# Designing a nanobody against a bacterial phosphohydrolase

Target, a bacterial phosphohydrolase: MKTPIKNNQQLPWYALWCIQAHGNQKYGRKPYSVHLAAVAKLAVRFGFTDELIIMVCWLHDVLEDCPNESVATLLAAGFPPEAVAAAYALKDEDGATRDEKKAKTLPKIAANRVAVIVKLCDRLANVIMSRRNNQKKYNQYQHEQVAFKAALYHANDLELQPMWQRLEQLLAA

Starting nanobody: QVQLQESGGGLVQPGGSLRLSCAASGTTSRLLFMGWYRQAPGKERELVASIASNDNTKYAESVEGRFTISRDNVKNTLYLQMNSLKPEDTAMYYCRDFRSGSWGQGTQVTVSS

Structure prediction before any mutation:
Amino acid sequence: MKTPIKNNQQLPWYALWCIQAHGNQKYGRKPYSVHLAAVAKLAVRFGFTDELIIMVCWLHDVLEDCPNESVATLLAAGFPPEAVAAAYALKDEDGATRDEKKAKTLPKIAANRVAVIVKLCDRLANVIMSRRNNQKKYNQYQHEQVAFKAALYHANDLELQPMWQRLEQLLAA
Amino acid sequence: QVQLQESGGGLVQPGGSLRLSCAASGTTSRLLFMGWYRQAPGKERELVASIASNDNTKYAESVEGRFTISRDNVKNTLYLQMNSLKPEDTAMYYCRDFRSGSWGQGTQVTVSS
């Protein structure tokens, strides 16, 4: 049952657009939109209700997963340049291994606070799901945490502390 | 504000075709993300087809292969080509601009012997 859709006013145009762009892509056995909505809901839960942040929650994997989309097509679709820049920061760089890709990608994310917020929400959503449904992936996130935090954590950014605390709790085995 | 006006509805026999048009006014930009909805008597309004700025389209399962959404950004007009019409396609058809949230007033399509 889609509670926000029942009243015909629940999803903004950029959410609908991203759902259409991801098409039949799955997140586990569910439509990819379930993951996108979960990321956006986490942002709201932690107090990040700015439309730009919510828009990037929906947009965050389009450049990674949607081969017909590019910076140019997102700008032409009417996304603000700031949203497209954050989505680009979130796209993995090329590398031979996951560790090499992340080592190149995390500095881009670190330079863009919207991207940092969205990446934390994305990591939280993935850790929550993998903890129950994919032990191998959960273990991978546990192993990545030191480098992930070293790249993105800033002790003086107090607004992000609750998300970091939650992530540390979830990754404690 | 975007103002939308549908046209092209009418009475048609099963197996026939209609082309709906939705003229947009009140904007200087292209139609970036648009859709067609329909509402049959006693039913909820449902998405029939949508088209994004990159021409990516989506169709309801019940119309896929029979209906084609398109647009003409020079004329600021959205189209729905409806082929192989069935009595189940009888509904009021509405266009929507997703970015503004605006709706048209609707055009009636009736498929009947």

The site is largely helical. At the start, the nanobody's CDR1 rests on target Leu16 and Trp17, CDR2 reaches Gln20, Glu69 and Ala77, and CDR3 meets Trp13, Leu16, Ala77 and Gly78. Numbering runs sequentially along each chain, without an antibody scheme. All structures and outcomes here are computed, and none has been tested experimentally.

Each trial alters the best design so far, called the current lead. Swaps are always in the nanobody, and the residues they contact belong to the target.

Trial 1. In CDR2, Ser50 hydrogen-bonds to Gln20. In CDR3, Arg99 lies against Trp13 and Gly78 and hydrogen-bonds to the backbone of Ala77 and Gly78. Does S50N/R99I give better affinity than the current lead has? Prediction: No, far poorer affinity. The variant cannot be placed reliably on the target. Isoleucine's side chain cannot donate arginine's hydrogen bonds, and asparagine may crowd position 50, so either swap could be responsible.

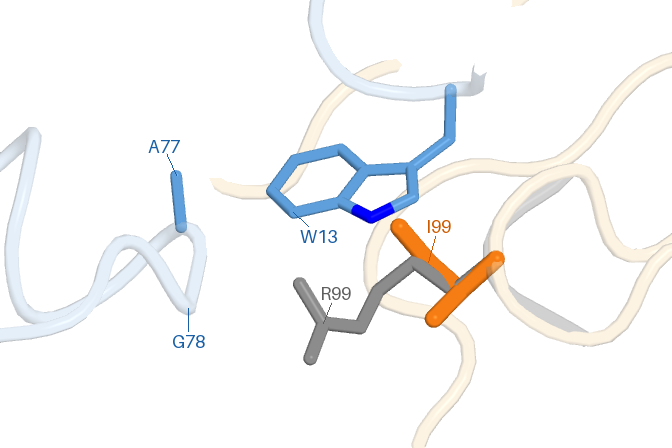
R99I overlaid on the earlier pose near Trp13, Ala77 and Gly78, with the old side chain gray, the new one orange and target residues blue. Each close-up shows one of several predicted models, with close polar atoms joined by dashes; the discussion ignores those that don't recur across predictions.

Trial 2. R99F changes only the arginine that spans Trp13, Ala77 and Gly78. Is it an improvement or a regression for binding? Prediction: A large regression. No dependable binding arrangement emerges. A phenyl ring could lie against tryptophan, but it offers nothing to backbone carbonyls, which suggests that this position needs arginine's polar tip as well as its bulk.

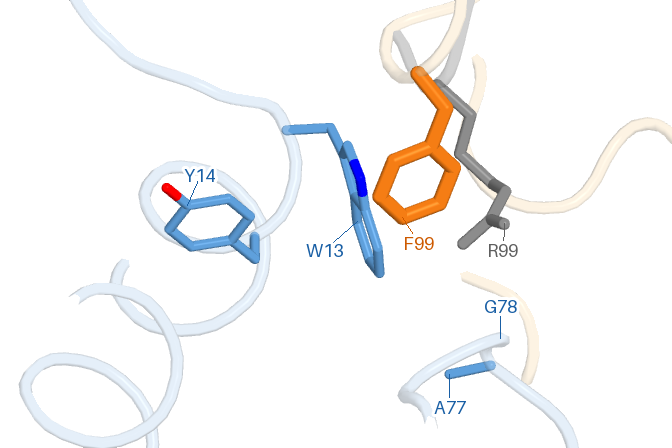
R99F overlaid on the earlier pose beside target Trp13, Tyr14, Ala77 and Gly78.

Trial 3. In CDR2, Asn56 hydrogen-bonds with Gln20 and Lys58 leans on it, while CDR3's Arg99 meets Trp13, Ala77 and Gly78. Is N56V/K58Y/R99N a good or bad idea for binding? Prediction: Bad idea; binding drops sharply. The complex is too uncertain to read. Asparagine is polar but probably too short to replace Arg99, though the CDR2 swaps may also contribute.

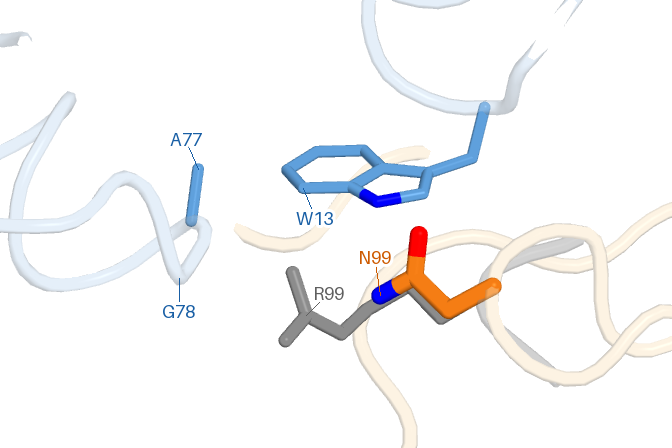
R99N overlaid on the earlier pose, with target Trp13, Ala77 and Gly78.

Trial 4. Ile51 in CDR2 grazes Gln20, and Phe98 in CDR3 rests on Leu16. What happens to binding with I51T/F98I? Prediction: Binding increases, and this becomes the current lead. Thr51 still only grazes Gln20, while Ile98 sits against Trp13. The framework gains contacts near the target's N-terminus: Gln39 touches and hydrogen-bonds to Thr3, and Arg45 pairs backbone to backbone with Pro4. A smaller hydrophobic residue at 98 may let the nanobody settle differently, but neither swap is tested alone.

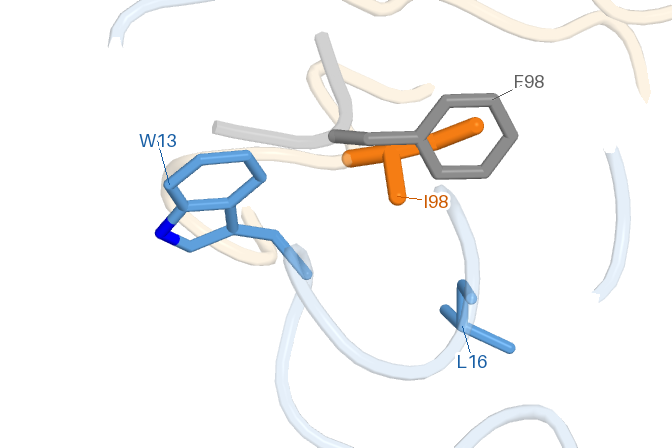
F98I beside target Trp13 and Leu16.

Trial 5. CDR1's Phe33 covers Leu16, Trp17 and Gln20. In CDR2, Ser53 brushes Ala76 and Ala77, and Asn56 bonds to Gln20 through its backbone. Does F33V/S53N/N56I bind less or more avidly than the current lead? Prediction: Far less avidly. The nanobody finds no convincing position. Valine probably covers too little of the patch under Phe33, although the three swaps cannot be separated.

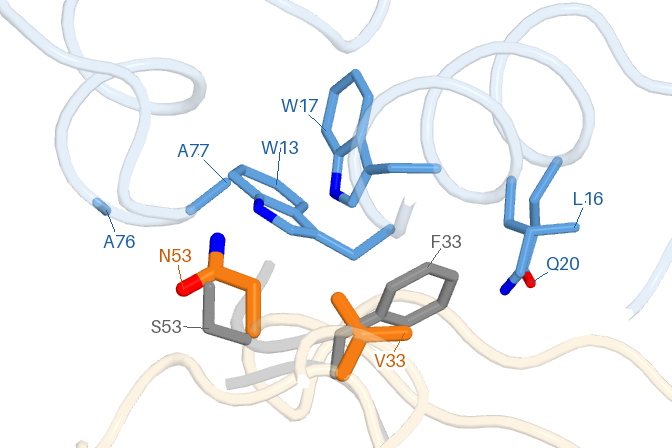
F33V and S53N overlaid on the earlier pose, with target Trp13, Leu16, Trp17, Gln20, Ala76 and Ala77.

Trial 6. Asn54 in CDR2 hydrogen-bonds to Glu69. Does N54S give better affinity than the current lead has? Prediction: No, about equal affinity, so the lead stays. Ser54 makes no lasting contact, and the packing of Phe33 on Gln20 and Gln39 on Thr3 also disappears. The bond to Glu69 seems dispensable here, perhaps because water can satisfy the same groups.

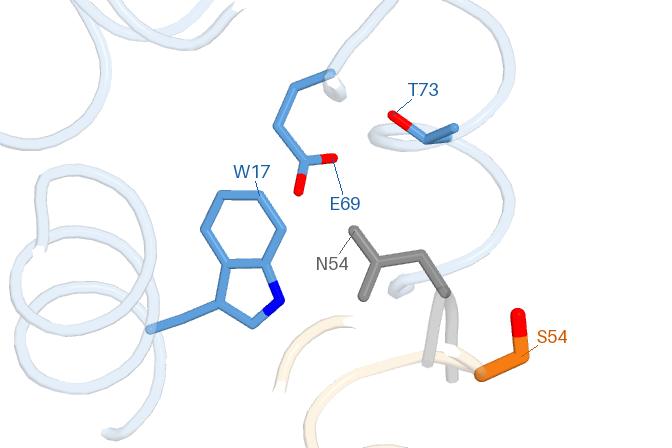
N54S with target Trp17, Glu69 and Thr73.

Trial 7. CDR1's Leu32 skims Ala76, Ala77 and Gly78, while Ser50 bonds to Gln20 and Asn54 to Glu69. Is L32Q/S50T/N54D an improvement or a regression for binding? Prediction: A large regression. The modelled placement is unreliable. Aspartate could repel Glu69, glutamine may suit the alanine surface poorly, and threonine's methyl could crowd position 50. Any of these might explain the result.

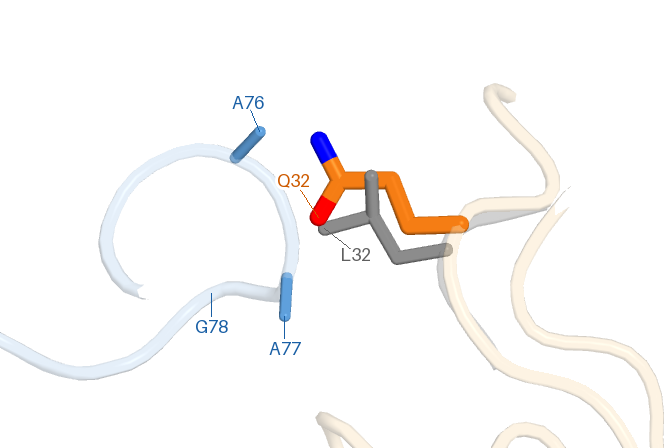
L32Q near target Ala76, Ala77 and Gly78.

Trial 8. Phe33 lies across Leu16, Trp17 and Gln20. Is F33I a good or bad idea for binding? Prediction: Bad idea; binding falls steeply. No trustworthy complex forms. This single swap shows that hydrophobicity alone is not enough. The patch probably needs a broad, flat ring, which also fits the result for the valine variant.

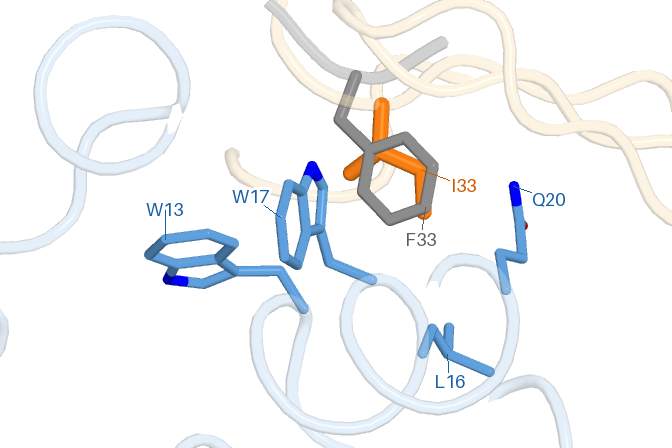
F33I among target Trp13, Leu16, Trp17 and Gln20.

Trial 9. Leu32 lightly touches Ala76 through Gly78, Asn54 bonds to Glu69, and CDR3's Gly101 has no stable contact. What happens to binding with L32V/N54S/G101N? Prediction: Binding increases, and all three swaps enter the current lead. Val32 skims Ala76 and Ala77, while Ser54 and Asn101 make no lasting contact. Nanobody Ala52 now nestles against Trp17, although Phe33 loses Gln20 and Arg99 loses its bond to Ala77. Since N54S alone is neutral, the gain probably involves one or both of the other swaps, but the contacts do not clearly explain it.

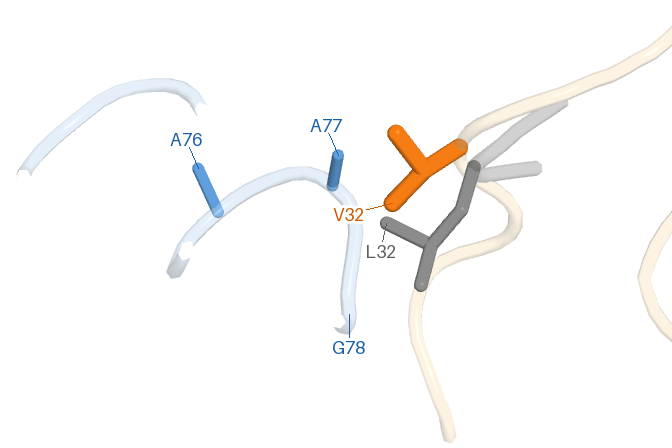
L32V near target Ala76, Ala77 and Gly78.

Trial 10. Ser50 hydrogen-bonds to Gln20, Ala52 sits against Trp17, and Arg99 rests on Trp13 and Gly78. Does S50F/A52D/R99K bind less or more avidly than the current lead? Prediction: Far less avidly. Its position on the target is unresolved. Phenylalanine removes a hydroxyl, aspartate puts charge against an aromatic ring, and lysine lacks arginine's flat tip. With all three together, lysine cannot be judged separately.

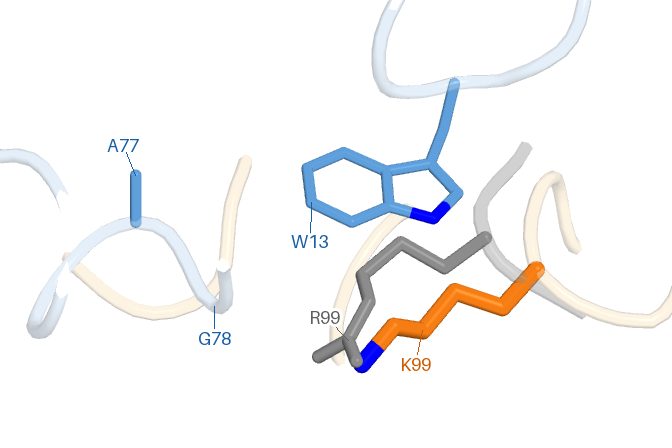
R99K with target Trp13, Ala77 and Gly78.

Trial 11. Asp55 in CDR2 makes only glancing contact with Asn68. Does D55G give better affinity than the current lead has? Prediction: Yes, better affinity, and the swap is kept. Gly55 itself still just grazes Asn68, but its neighbors engage: Ser54 bonds to Glu69 and rests on Thr73, and Asn56 bonds to Asn68. Framework Tyr37 loses its contacts with Gln9, and Arg99 no longer packs against Gly78. Glycine may let the loop turn more favorably, and removing a negative charge near Glu69 may also help.

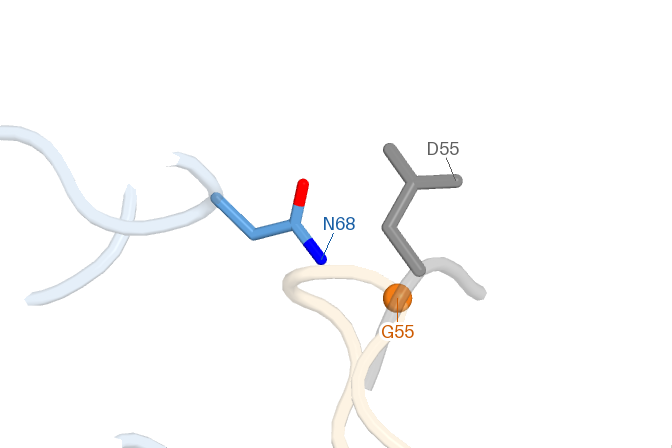
D55G beside target Asn68.

Trial 12. Ala52 in CDR2 sits against Trp17. Is A52V an improvement or a regression for binding? Prediction: A large regression. Val52 still touches Trp17, but Asn56 loses its hydrogen bonds to Asn68 and Glu69, and Arg99 loses the bond to Ala77's backbone that it has regained in the current lead. The extra bulk probably wedges the surfaces apart.

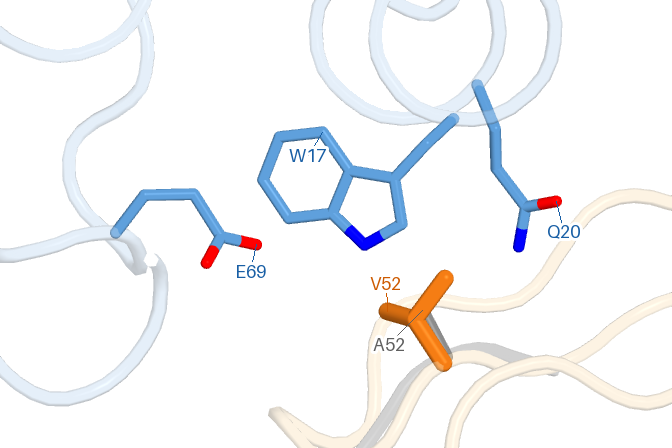
A52V with target Trp17, Gln20 and Glu69.

Trial 13. Phe33 covers Leu16 and Trp17, and Arg96 in CDR3 brushes Gln9 and Leu16. Is F33I/R96G a good or bad idea for binding? Prediction: Bad idea; binding drops sharply. The variant has no well-defined placement. F33I does the same alone in an earlier lead, so the missing ring is a likely cause, and Arg96's role remains unclear.

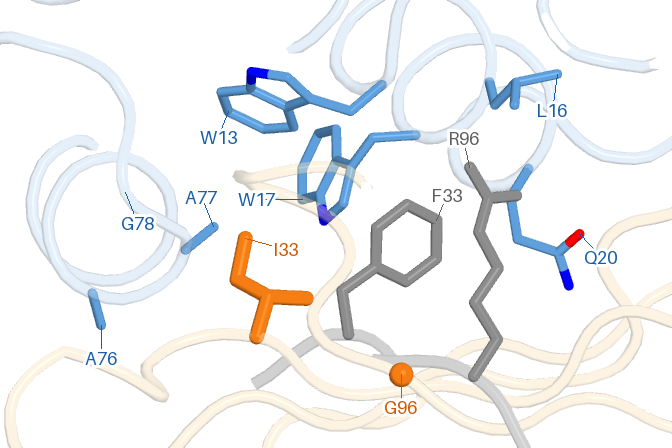
F33I and R96G with target Trp13, Leu16, Trp17, Gln20, Ala76, Ala77 and Gly78.

Trial 14. Ser50 bonds to Gln20, Ser54 meets Glu69 and Thr73, and Asn56 bonds to Gln20, Asn68 and Glu69. What happens to binding with S50D/S54T/N56H? Prediction: Binding decreases greatly. Asp50 scarcely reaches Gln20, and Thr54 keeps Glu69 but leaves Thr73. His56 retains the backbone bond to Gln20 and leans on Gln20 and Ala21, without the bonds to Asn68 and Glu69. Tyr37 regains contact with Gln9, but Ala52 leaves Trp17 and Lys58 leaves Gln20. The added packing apparently cannot make up for the disrupted CDR2 network.

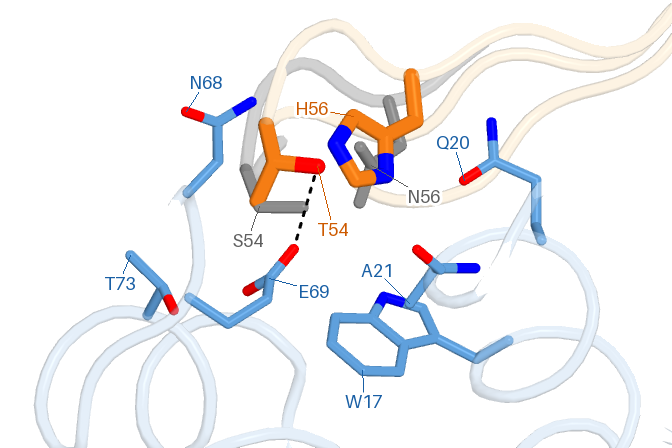
N56H and S54T with target Trp17, Gln20, Ala21, Asn68, Glu69 and Thr73.

Trial 15. Arg30 in CDR1 has no stable contact, while Asn56 links Gln20, Asn68 and Glu69. Does R30L/N56D bind less or more avidly than the current lead? Prediction: Far less avidly. Leu30 also stays clear of the target. Asp56 keeps the backbone bond to Gln20 and rests against it, but loses Asn68 and Glu69. Replacing an amide donor with a negative charge near Glu69 is the likelier cause, though R30L is not tested alone.

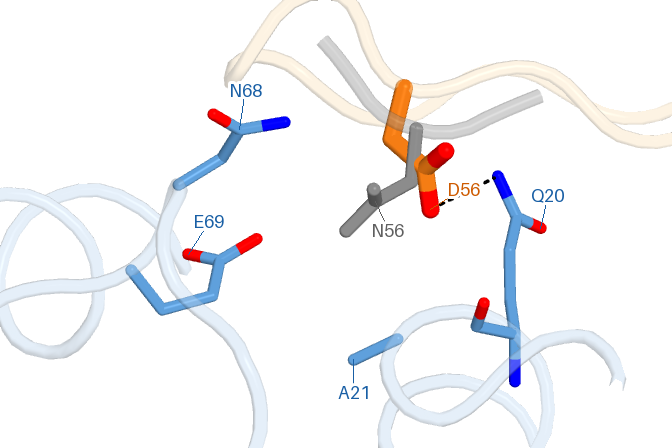
N56D with target Gln20, Ala21, Asn68 and Glu69.

The best design comes from trial 11 and carries L32V/I51T/N54S/D55G/F98I/G101N. It is predicted to bind far better than the starting nanobody, with a confidently modelled interface.

Final nanobody: QVQLQESGGGLVQPGGSLRLSCAASGTTSRLVFMGWYRQAPGKERELVASTASSGNTKYAESVEGRFTISRDNVKNTLYLQMNSLKPEDTAMYYCRDIRSNSWGQGTQVTVSS

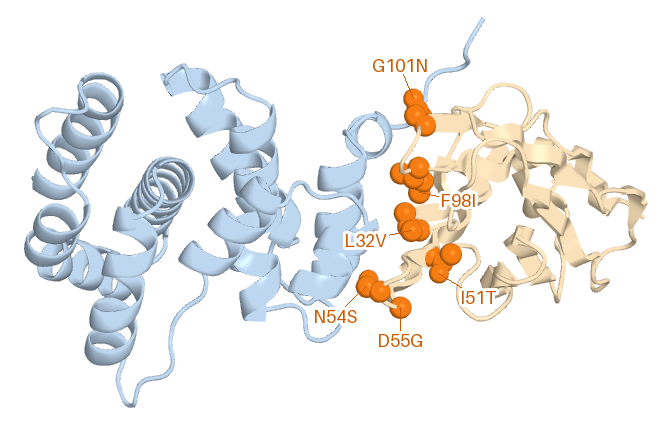
The whole final complex, with the target pale blue, the nanobody pale orange and the changed side chains as orange spheres.

At the hydrophobic center, the predictions favor an aromatic Phe33 over target Leu16 and Trp17, with a small Ala52 against Trp17. They favor Arg99, which can both lie on Trp13 and reach the backbone of Ala77 and Gly78. Compact hydrophobic residues fit alongside, Ile98 on Trp13 and Val32 on Ala77, although each arrives with other swaps.

In CDR2, the predictions favor small, neutral hydrogen-bonding residues: Ser50 for Gln20, Ser54 for Glu69, and Asn56 for Gln20, Asn68 and Glu69, with glycine at 55 and Lys58 resting on Gln20. The framework also holds the target's N-terminal stretch. Glu44 and Arg45 meet Pro4, Trp103 rests on Ile5, Glu46 forms a salt bridge with Lys6, and Leu47's backbone bonds to Gln9.

The predictions argue against trading Phe33 for a branched aliphatic residue, replacing Arg99 or enlarging Ala52. With less certainty, they also disfavor changing Ser50 or placing acidic side chains near target Glu69.